# Shaping a minibinder for a DUF2283 domain-containing protein

The target was a DUF2283 domain-containing protein from Gammaproteobacteria. The surface covered by its binder consisted largely of loops, together with several strand segments and part of a helix near the amino terminus. Acidic side chains were scattered across it, among polar and hydrophobic ones. Each structure described here, and each effect on binding, is a computational prediction rather than a measurement.

Target sequence: MTLTAELLGETSPYIYNLVYDVDVRLLFIECLDDPSDEEPSLRIVFPEVISYAESNQPDALDDELMDDLVSMDWSNENQVTILTCKKEIVLELTGKPFTEQIS

Starting binder sequence: SEVERKLAEEAGLTLVESLKRFGLSKEQRRRIYRELARDLKNNPDHVEVLRKFMEIVLELVPEEDREYVAKRWELGIKAYERQVARAQ

Predicted complex (target, then binder):
Amino acid sequence: MTLTAELLGETSPYIYNLVYDVDVRLLFIECLDDPSDEEPSLRIVFPEVISYAESNQPDALDDELMDDLVSMDWSNENQVTILTCKKEIVLELTGKPFTEQIS
Amino acid sequence: SEVERKLAEEAGLTLVESLKRFGLSKEQRRRIYRELARDLKNNPDHVEVLRKFMEIVLELVPEEDREYVAKRWELGIKAYERQVARAQ
Repeated sequence: MTLTAELLGETSPYIYNLVYDVDVRLLFIECLDDPSDEEPSLRIVFPEVISYAESNQPDALDDELMDDLVSMDWSNENQVTILTCKKEIVLELTGKPFTEQIS
Repeated sequence: SEVERKLAEEAGLTLVESLKRFGLSKEQRRRIYRELARDLKNNPDHVEVLRKFMEIVLELVPEEDREYVAKRWELGIKAYERQVARAQ
């Protein structure tokens, strides 16, 4: 089971908000279950972040479209790679990622 | 292998579910995924199966969305390939 399946289940979440908080040392992703929803339905949390790196996808998608979460994978011990339609994010972390249901 | 097939099934599910934003109903997505999963059991070239279903899906989405869907689908395939490489 991939980290994507573990944290999202069978949902293809649309990214409402993606925030790296350097002071709290975490990244969170708030996802919409349906692109027409006005509020996110879940929050994915990556705690105890040691380092954060991002790069843009080489074939940039239309910036006005809502970003899609493509995958989240353990790429090395203590390293998670998050792929979205717009970005690739690489985290080094010592915490265990988890999902919270919201609103 | 069975690990590769399960990874491909997970990728396929995520890809098919991303079609909700393009107006495909839950029933349409379930049918597409069922056929995709069946083909994954019968064809060990899982990338070929995923690409076959990309072509099927492109005919089902509005013409203005096809470039986006193709790019999204290719990213999902790349994620699958990385997952397989890591699992070896």

The 88-residue binder met this surface with two helices. Helix 1 lay against the target's amino terminus and the loops bearing Y14 and P35. Helix 4 ran from target L61 and L65, past V70 and C85, to the strand bearing D73 and W74. Both helices reached target D68. Each mutant below was made from the best design so far and compared with it.

## 1. L13R and R21N

With L13R and R21N, both in helix 1, the prediction was that the binder might well bind the target far less avidly than the starting design did.

Binder R21 had rested against target Y14, P35 and M66, hydrogen-bonded to the M66 backbone and formed a salt bridge with D68. The shorter, neutral asparagine kept only the interactions with Y14. Binder L13 had touched target E10, whereas its arginine replacement found no lasting partner, and binder K20 also lost contact with target D34. The missing reach and charge at position 21 offered a likely explanation, although the two swaps could not be judged separately. The starting design was retained.

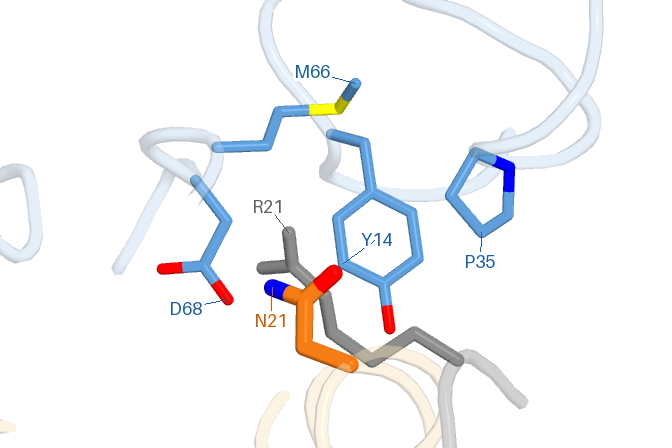
R21N is shown beside target Y14, P35, M66 and D68, with the old side chain in gray, the new one in orange and the target's residues in blue. Throughout, dashed lines are the polar contacts of just the one model drawn; a bond that most other predictions lack is treated as absent in the text.

## 2. K71F

For the K71F mutant, altered in helix 4, predicted binding to the target improved.

The lysine had touched only target L61. Phenylalanine kept that contact and also lay against target D59, A60 and C85, while binder E67 gained a contact with L61. A broad, nonpolar ring presumably fitted this patch of loops better than a flexible chain whose charged tip prefers water. K71F was carried forward.

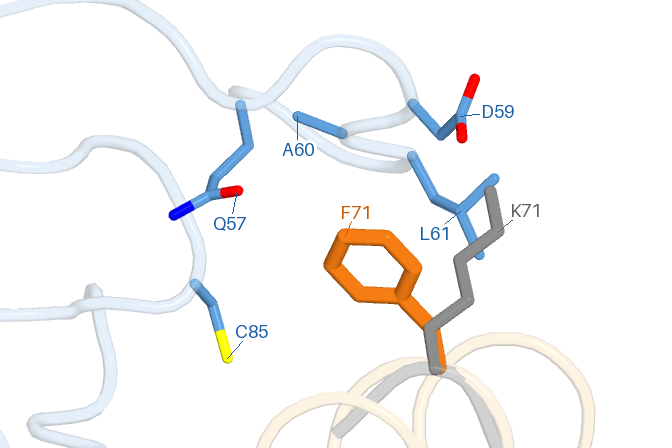
K71F is shown with target Q57, D59, A60, L61 and C85.

## 3. S18K

In the presence of S18K, in helix 1, modelled binding appeared greatly diminished.

Binder S18 had hydrogen-bonded to target Y14 through its backbone. Lysine lost that bond, although it still touched Y14, bonded to the backbone of target S12 and formed a salt bridge with D68. Elsewhere, binder E17 lost its own backbone bond to Y14, and binder E10 lost its bond to the target T2 backbone and its contact with A5. The longer side chain seemed to have unseated helix 1, at a cost that a new salt bridge could not repay. The swap was discarded.

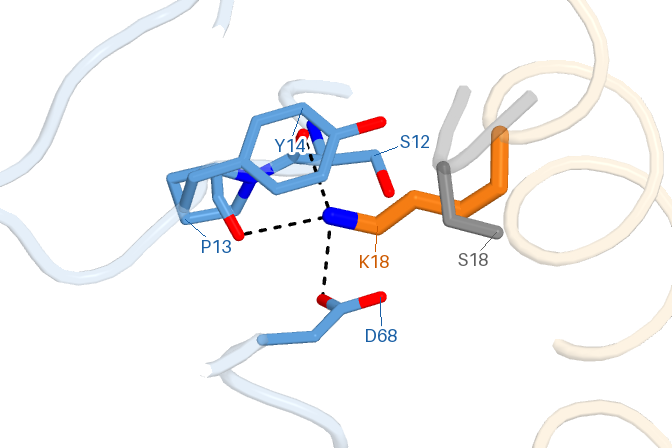
S18K is shown with target S12, P13, Y14 and D68.

## 4. S18R and F71L

As a variant of the best design so far, the mutant carrying S18R and F71L was predicted to be a much weaker binder.

It could not be placed reliably on the target, so its contacts could not explain the result. Arginine might have crowded the site where binder S18 approached target Y14, and leucine might have covered less of the patch around target L61 than phenylalanine had. This mutant alone could not distinguish those possibilities. Neither swap was kept.

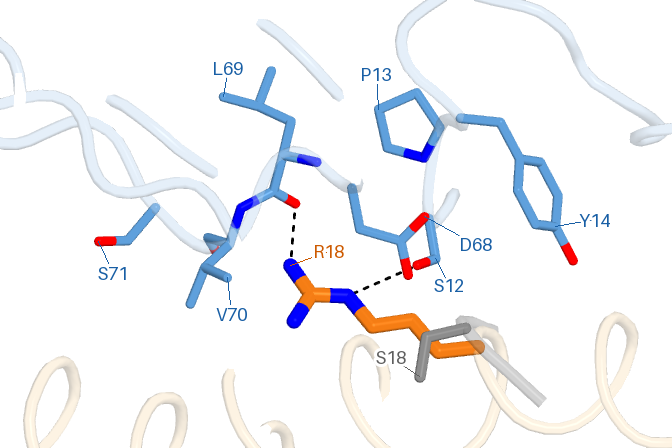
S18R is shown with target S12, P13, Y14 and the stretch from D68 to S71.

## 5. K20R and R82P

Were K20R in helix 1 and R82P in helix 4 adopted, the target was expected to be held far more weakly.

Arginine at binder position 20 preserved the hydrogen bonds to target Y14 and the D33 backbone and added a salt bridge with D33. However, it gave up lysine's hydrogen bond to target S12 and its contacts with D34 and P35. Proline at position 82 removed the salt bridge to target E88, and neighboring binder Q83 lost its hydrogen bond to target D73. Proline lacks the backbone amide hydrogen on which a helix relies, making local distortion plausible, but neither swap was tested alone. Both were dropped.

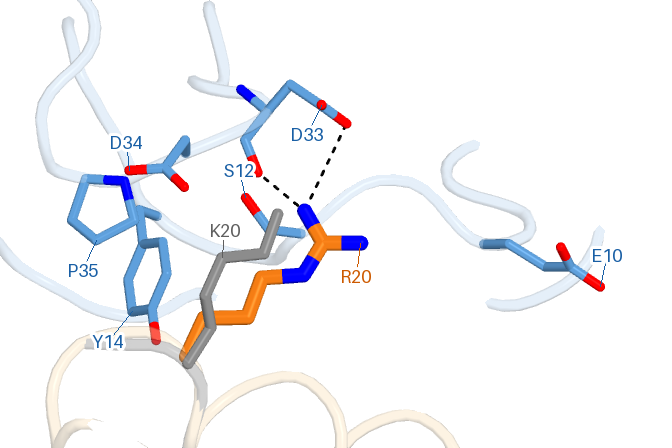
K20R is shown with target E10, S12, Y14, D33, D34 and P35.

## 6. Y68A and F71L

With Y68A and F71L, both in helix 4, the binder was predicted to bind the target much less avidly.

Binder Y68 had leaned against target L65 and C85 and hydrogen-bonded to target D68. Alanine merely grazed target L61 and L65. One helical turn away, leucine reached only L61 of the patch that F71 had covered, and binder R21 no longer rested against target M66. Removing both rings probably left this part of the interface poorly filled, though the share due to each was unknown. The K71F design remained the best so far.

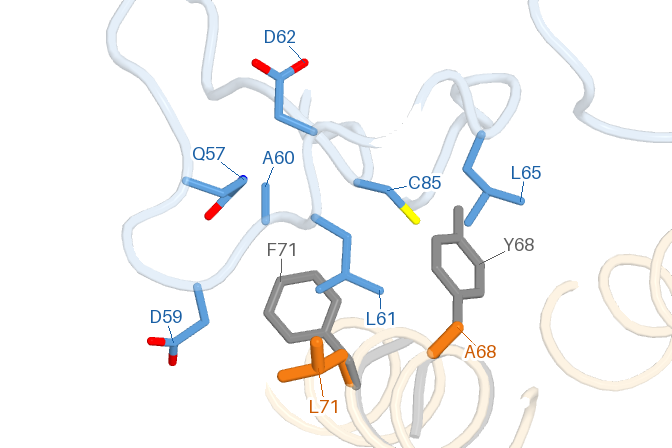
Y68A and F71L are shown with target residues including D59, A60, L61, L65 and C85.

## 7. Y68N

For the Y68N mutant, computed binding to the target deteriorated.

Asparagine still touched target L65 but lost the contact with C85 and the hydrogen bond to target D68. Binder R21 again ceased to rest against target M66. New contacts appeared, from binder E17 to target S12, binder R21 to target D68 and binder F22 to target L65, but evidently did not compensate. This single swap suggested that tyrosine supplied both a broad surface and the length needed to deliver a polar group to the acid. Y68 was retained.

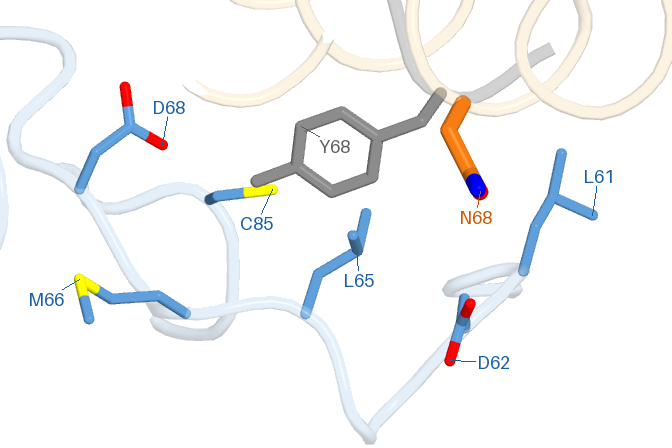
Y68N is shown with target L61, D62, L65, M66, D68 and C85.

## 8. S18R

In the presence of S18R alone, predicted binding appeared sharply diminished.

As with mutant 4, no dependable arrangement of the complex emerged, leaving no contacts to interpret. Here F71 was intact, so S18R was sufficient for a large predicted loss. Taken with S18K, this suggested that long, positively charged side chains did not fit where binder S18 lay close to target Y14. The serine stayed.

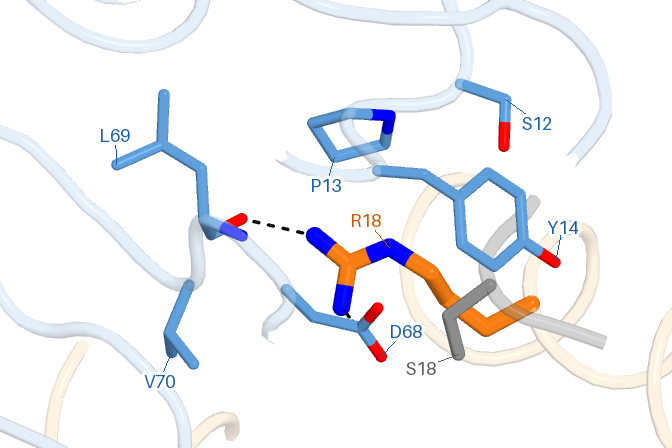
S18R is shown with target S12, P13, Y14, D68, L69 and V70.

## 9. E17K

As a variant of the best design so far, the helix 1 mutant E17K was predicted to be a stronger binder.

The glutamate had contributed only a backbone hydrogen bond to target Y14. Lysine preserved it and added hydrogen bonds to the backbone of target G9 and T11, while binder K20 gained a salt bridge with target D33. Unlike a carboxylate, lysine's amino group can donate hydrogen bonds to exposed loop carbonyls. The reversal of charge probably also suited the acidic surroundings. E17K was carried forward alongside K71F.

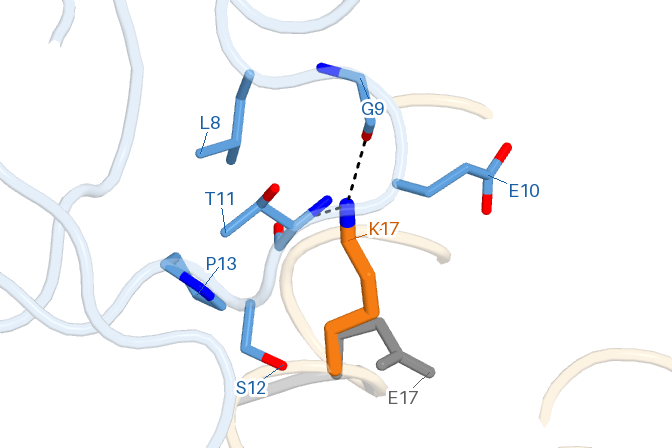
E17K is shown with the target segment from L8 to P13, including G9 and T11.

## 10. F71K

Were F71K adopted, restoring the starting residue, the target was expected to be held more weakly.

Phenylalanine had covered target D59, L61 and C85 in this design, and lysine once more reached only L61. A new contact between binder Q83 and target T2 did not make up the difference. The result agreed with mutant 2 and indicated that the ring remained useful after helix 1 had changed. F71 was kept.

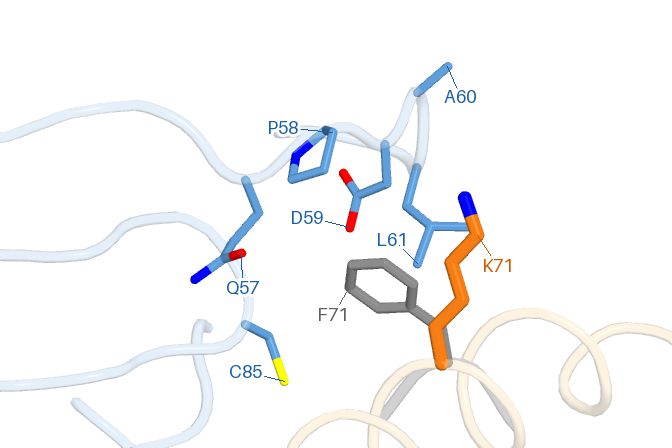
F71K is shown with target Q57, P58, D59, A60, L61 and C85.

## 11. R21E and E67H

With R21E in helix 1 and E67H in helix 4, the modelled binder might well have bound the target far less avidly.

Glutamate at position 21 still met target Y14 and P35 but lost the interactions with M66. It also placed a negative charge near target D68, where arginine had formed a salt bridge. Histidine at position 67 only brushed target L61, against which binder E67 had rested. Turning attraction into repulsion was a plausible cause of the loss, though a contribution from E67H could not be excluded. Both swaps were discarded.

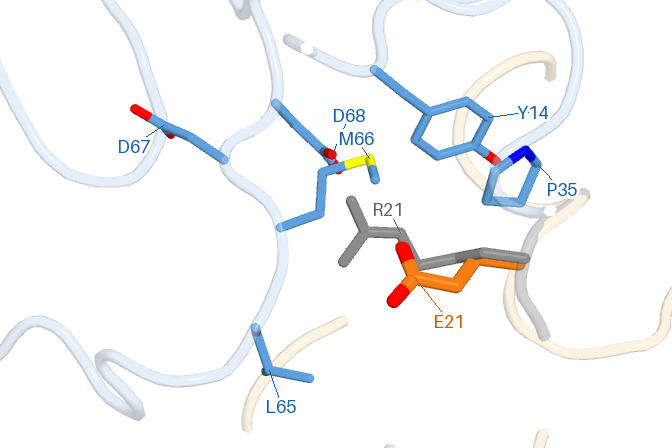
R21E is shown with target Y14, P35, L65, M66, D67 and D68.

## 12. K20G

For the K20G mutant, in helix 1, predicted binding declined.

Binder K20 had stretched along target Y14, D34 and P35, hydrogen-bonded to S12 and the D33 backbone, and paired with the charge of D33. Glycine retained only the bond from its own backbone to Y14. The missing side chain could account for the decline, and glycine's flexibility might also have loosened the helix. K20 was retained.

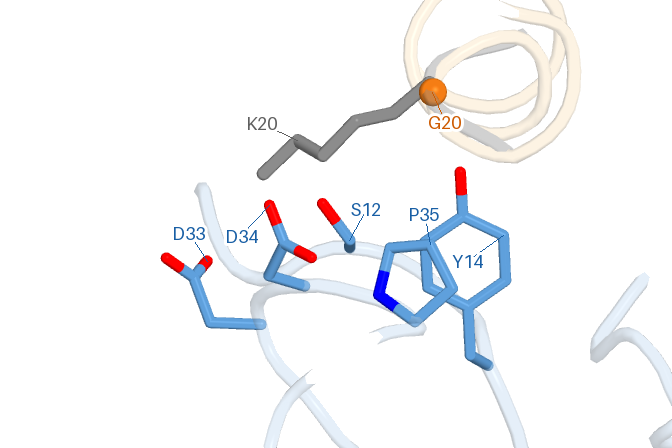
K20G is shown with target S12, Y14, D33, D34 and P35.

## 13. T14V and E81R

In the presence of T14V in helix 1 and E81R in helix 4, computed binding appeared enhanced.

The contacts did not explain the gain. Valine touched target P13 just as threonine had, and neither residue at binder position 81 engaged the target consistently. Replacing a hydroxyl with a methyl group might have suited the nonpolar proline ring, while replacing an acid with a base might have helped attract the acidic target from a distance. Neither swap could be credited alone, and both were carried forward with E17K and K71F.

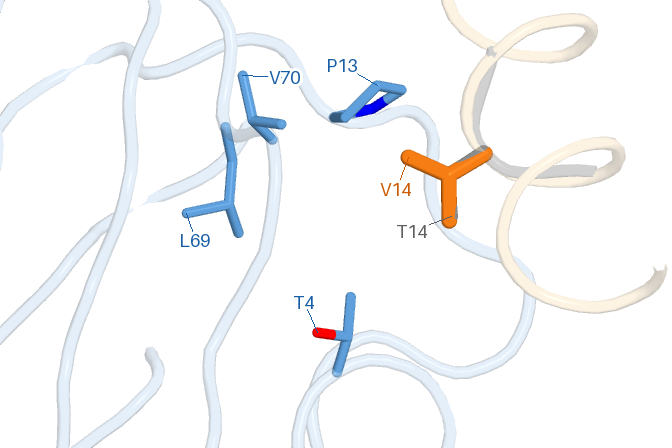
T14V is shown with target T4, P13, L69 and V70.

## 14. R21W and L75F

As a variant of the best design so far, the mutant with R21W in helix 1 and L75F in helix 4 was predicted to be a far weaker binder.

Its position on the target was too uncertain for new contacts to be assigned. Tryptophan could not have reproduced the salt bridge from binder R21 to target D68, and phenylalanine might have been too bulky where binder L75 had nestled against target Q57, V70 and C85. Either change, or both, could have been responsible. Neither was kept.

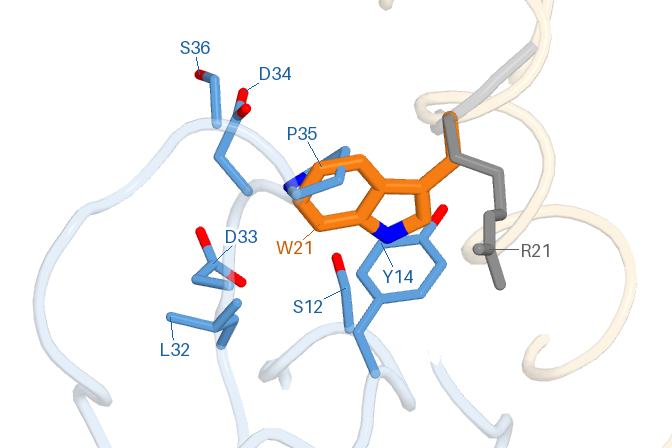
R21W, laid onto the earlier design's pose, is shown with target S12, Y14 and the stretch from L32 to S36.

## 15. R86M

Were R86M adopted, near the end of helix 4, the target was expected to be held about equally tightly.

Arginine had hydrogen-bonded to the backbone of target W74 and touched S75. Methionine lost the bond but lay against both target D73 and S75. Either the added contact offset the loss, or the bond had been worth little at the edge of the interface, where water readily competes. With no clear advantage to the swap, R86 stayed.

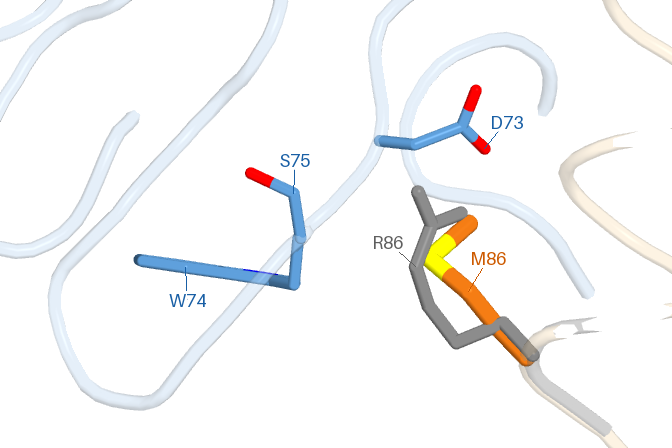
R86M is shown with target D73, W74 and S75.

## 16. K17R

With K17R, in helix 1, the binder was predicted to bind the target much as before.

Arginine kept the backbone bond to target Y14 and the bond to the G9 backbone, and traded lysine's bond to target T11 for a contact with target E10. Both residues are long, positively charged hydrogen-bond donors, which probably explained why this loop accepted either. K17 was retained.

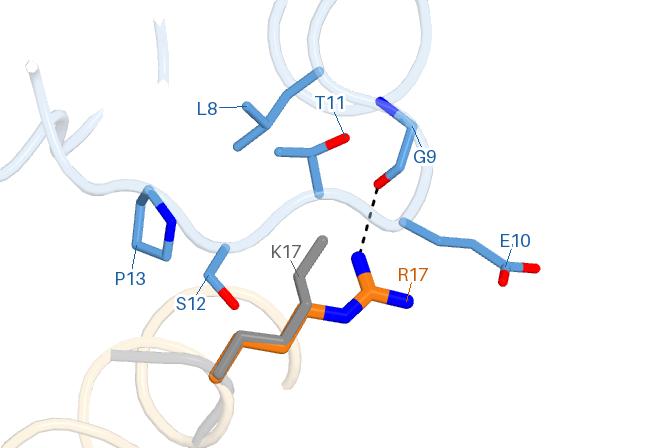
K17R is shown with target L8, G9, E10, T11, S12 and P13.

## The resulting design

The best design overall was mutant 13, which carried T14V, E17K, K71F and E81R. It was predicted to bind far better than the starting design, and its interface was modelled with confidence.

Final binder sequence: SEVERKLAEEAGLVLVKSLKRFGLSKEQRRRIYRELARDLKNNPDHVEVLRKFMEIVLELVPEEDREYVAFRWELGIKAYRRQVARAQ

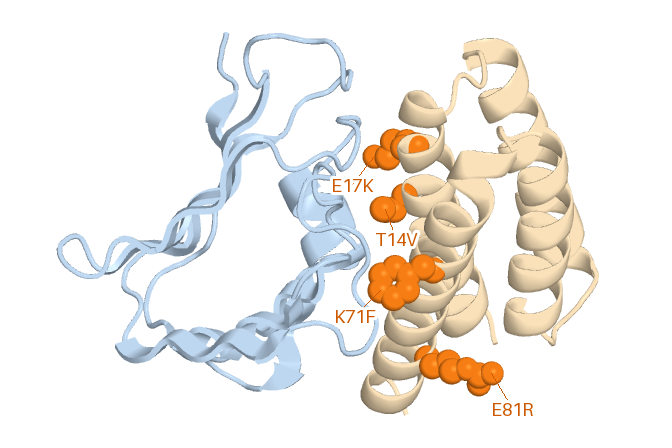
The whole final complex is shown with the target in pale blue, the binder in pale orange and the side chains that differ from the start as orange spheres.

## What this target wants from a binder

On binder helix 1, the predictions favored long, basic side chains around a small one. Position 17 suited lysine or arginine, donating hydrogen bonds to the target loop around G9. Lysine at position 20 spanned target S12, Y14 and D33 to P35. Arginine at position 21 linked target Y14, M66 and D68, and every mutant lacking it fared far worse, although each carried a second swap. Position 18 did best as serine, close to target Y14.

On binder helix 4, the predictions favored aromatic rings against the target's L61, L65 and C85: tyrosine at position 68, which also bonded to target D68, and phenylalanine at position 71. Binder R72, L75 and R82 met target D68, V70 and E88 respectively, but their individual worth was not isolated. Position 86 tolerated methionine, and binder V14 and R81 were supported only as a pair.

The predictions argued against lysine or arginine at binder position 18, glycine at 20 and the loss of either aromatic ring. With less certainty, they also disfavored an acid facing target D68 and a proline within helix 4. Although the target was acidic, added positive charge appeared useful only where the side chain had room to fit.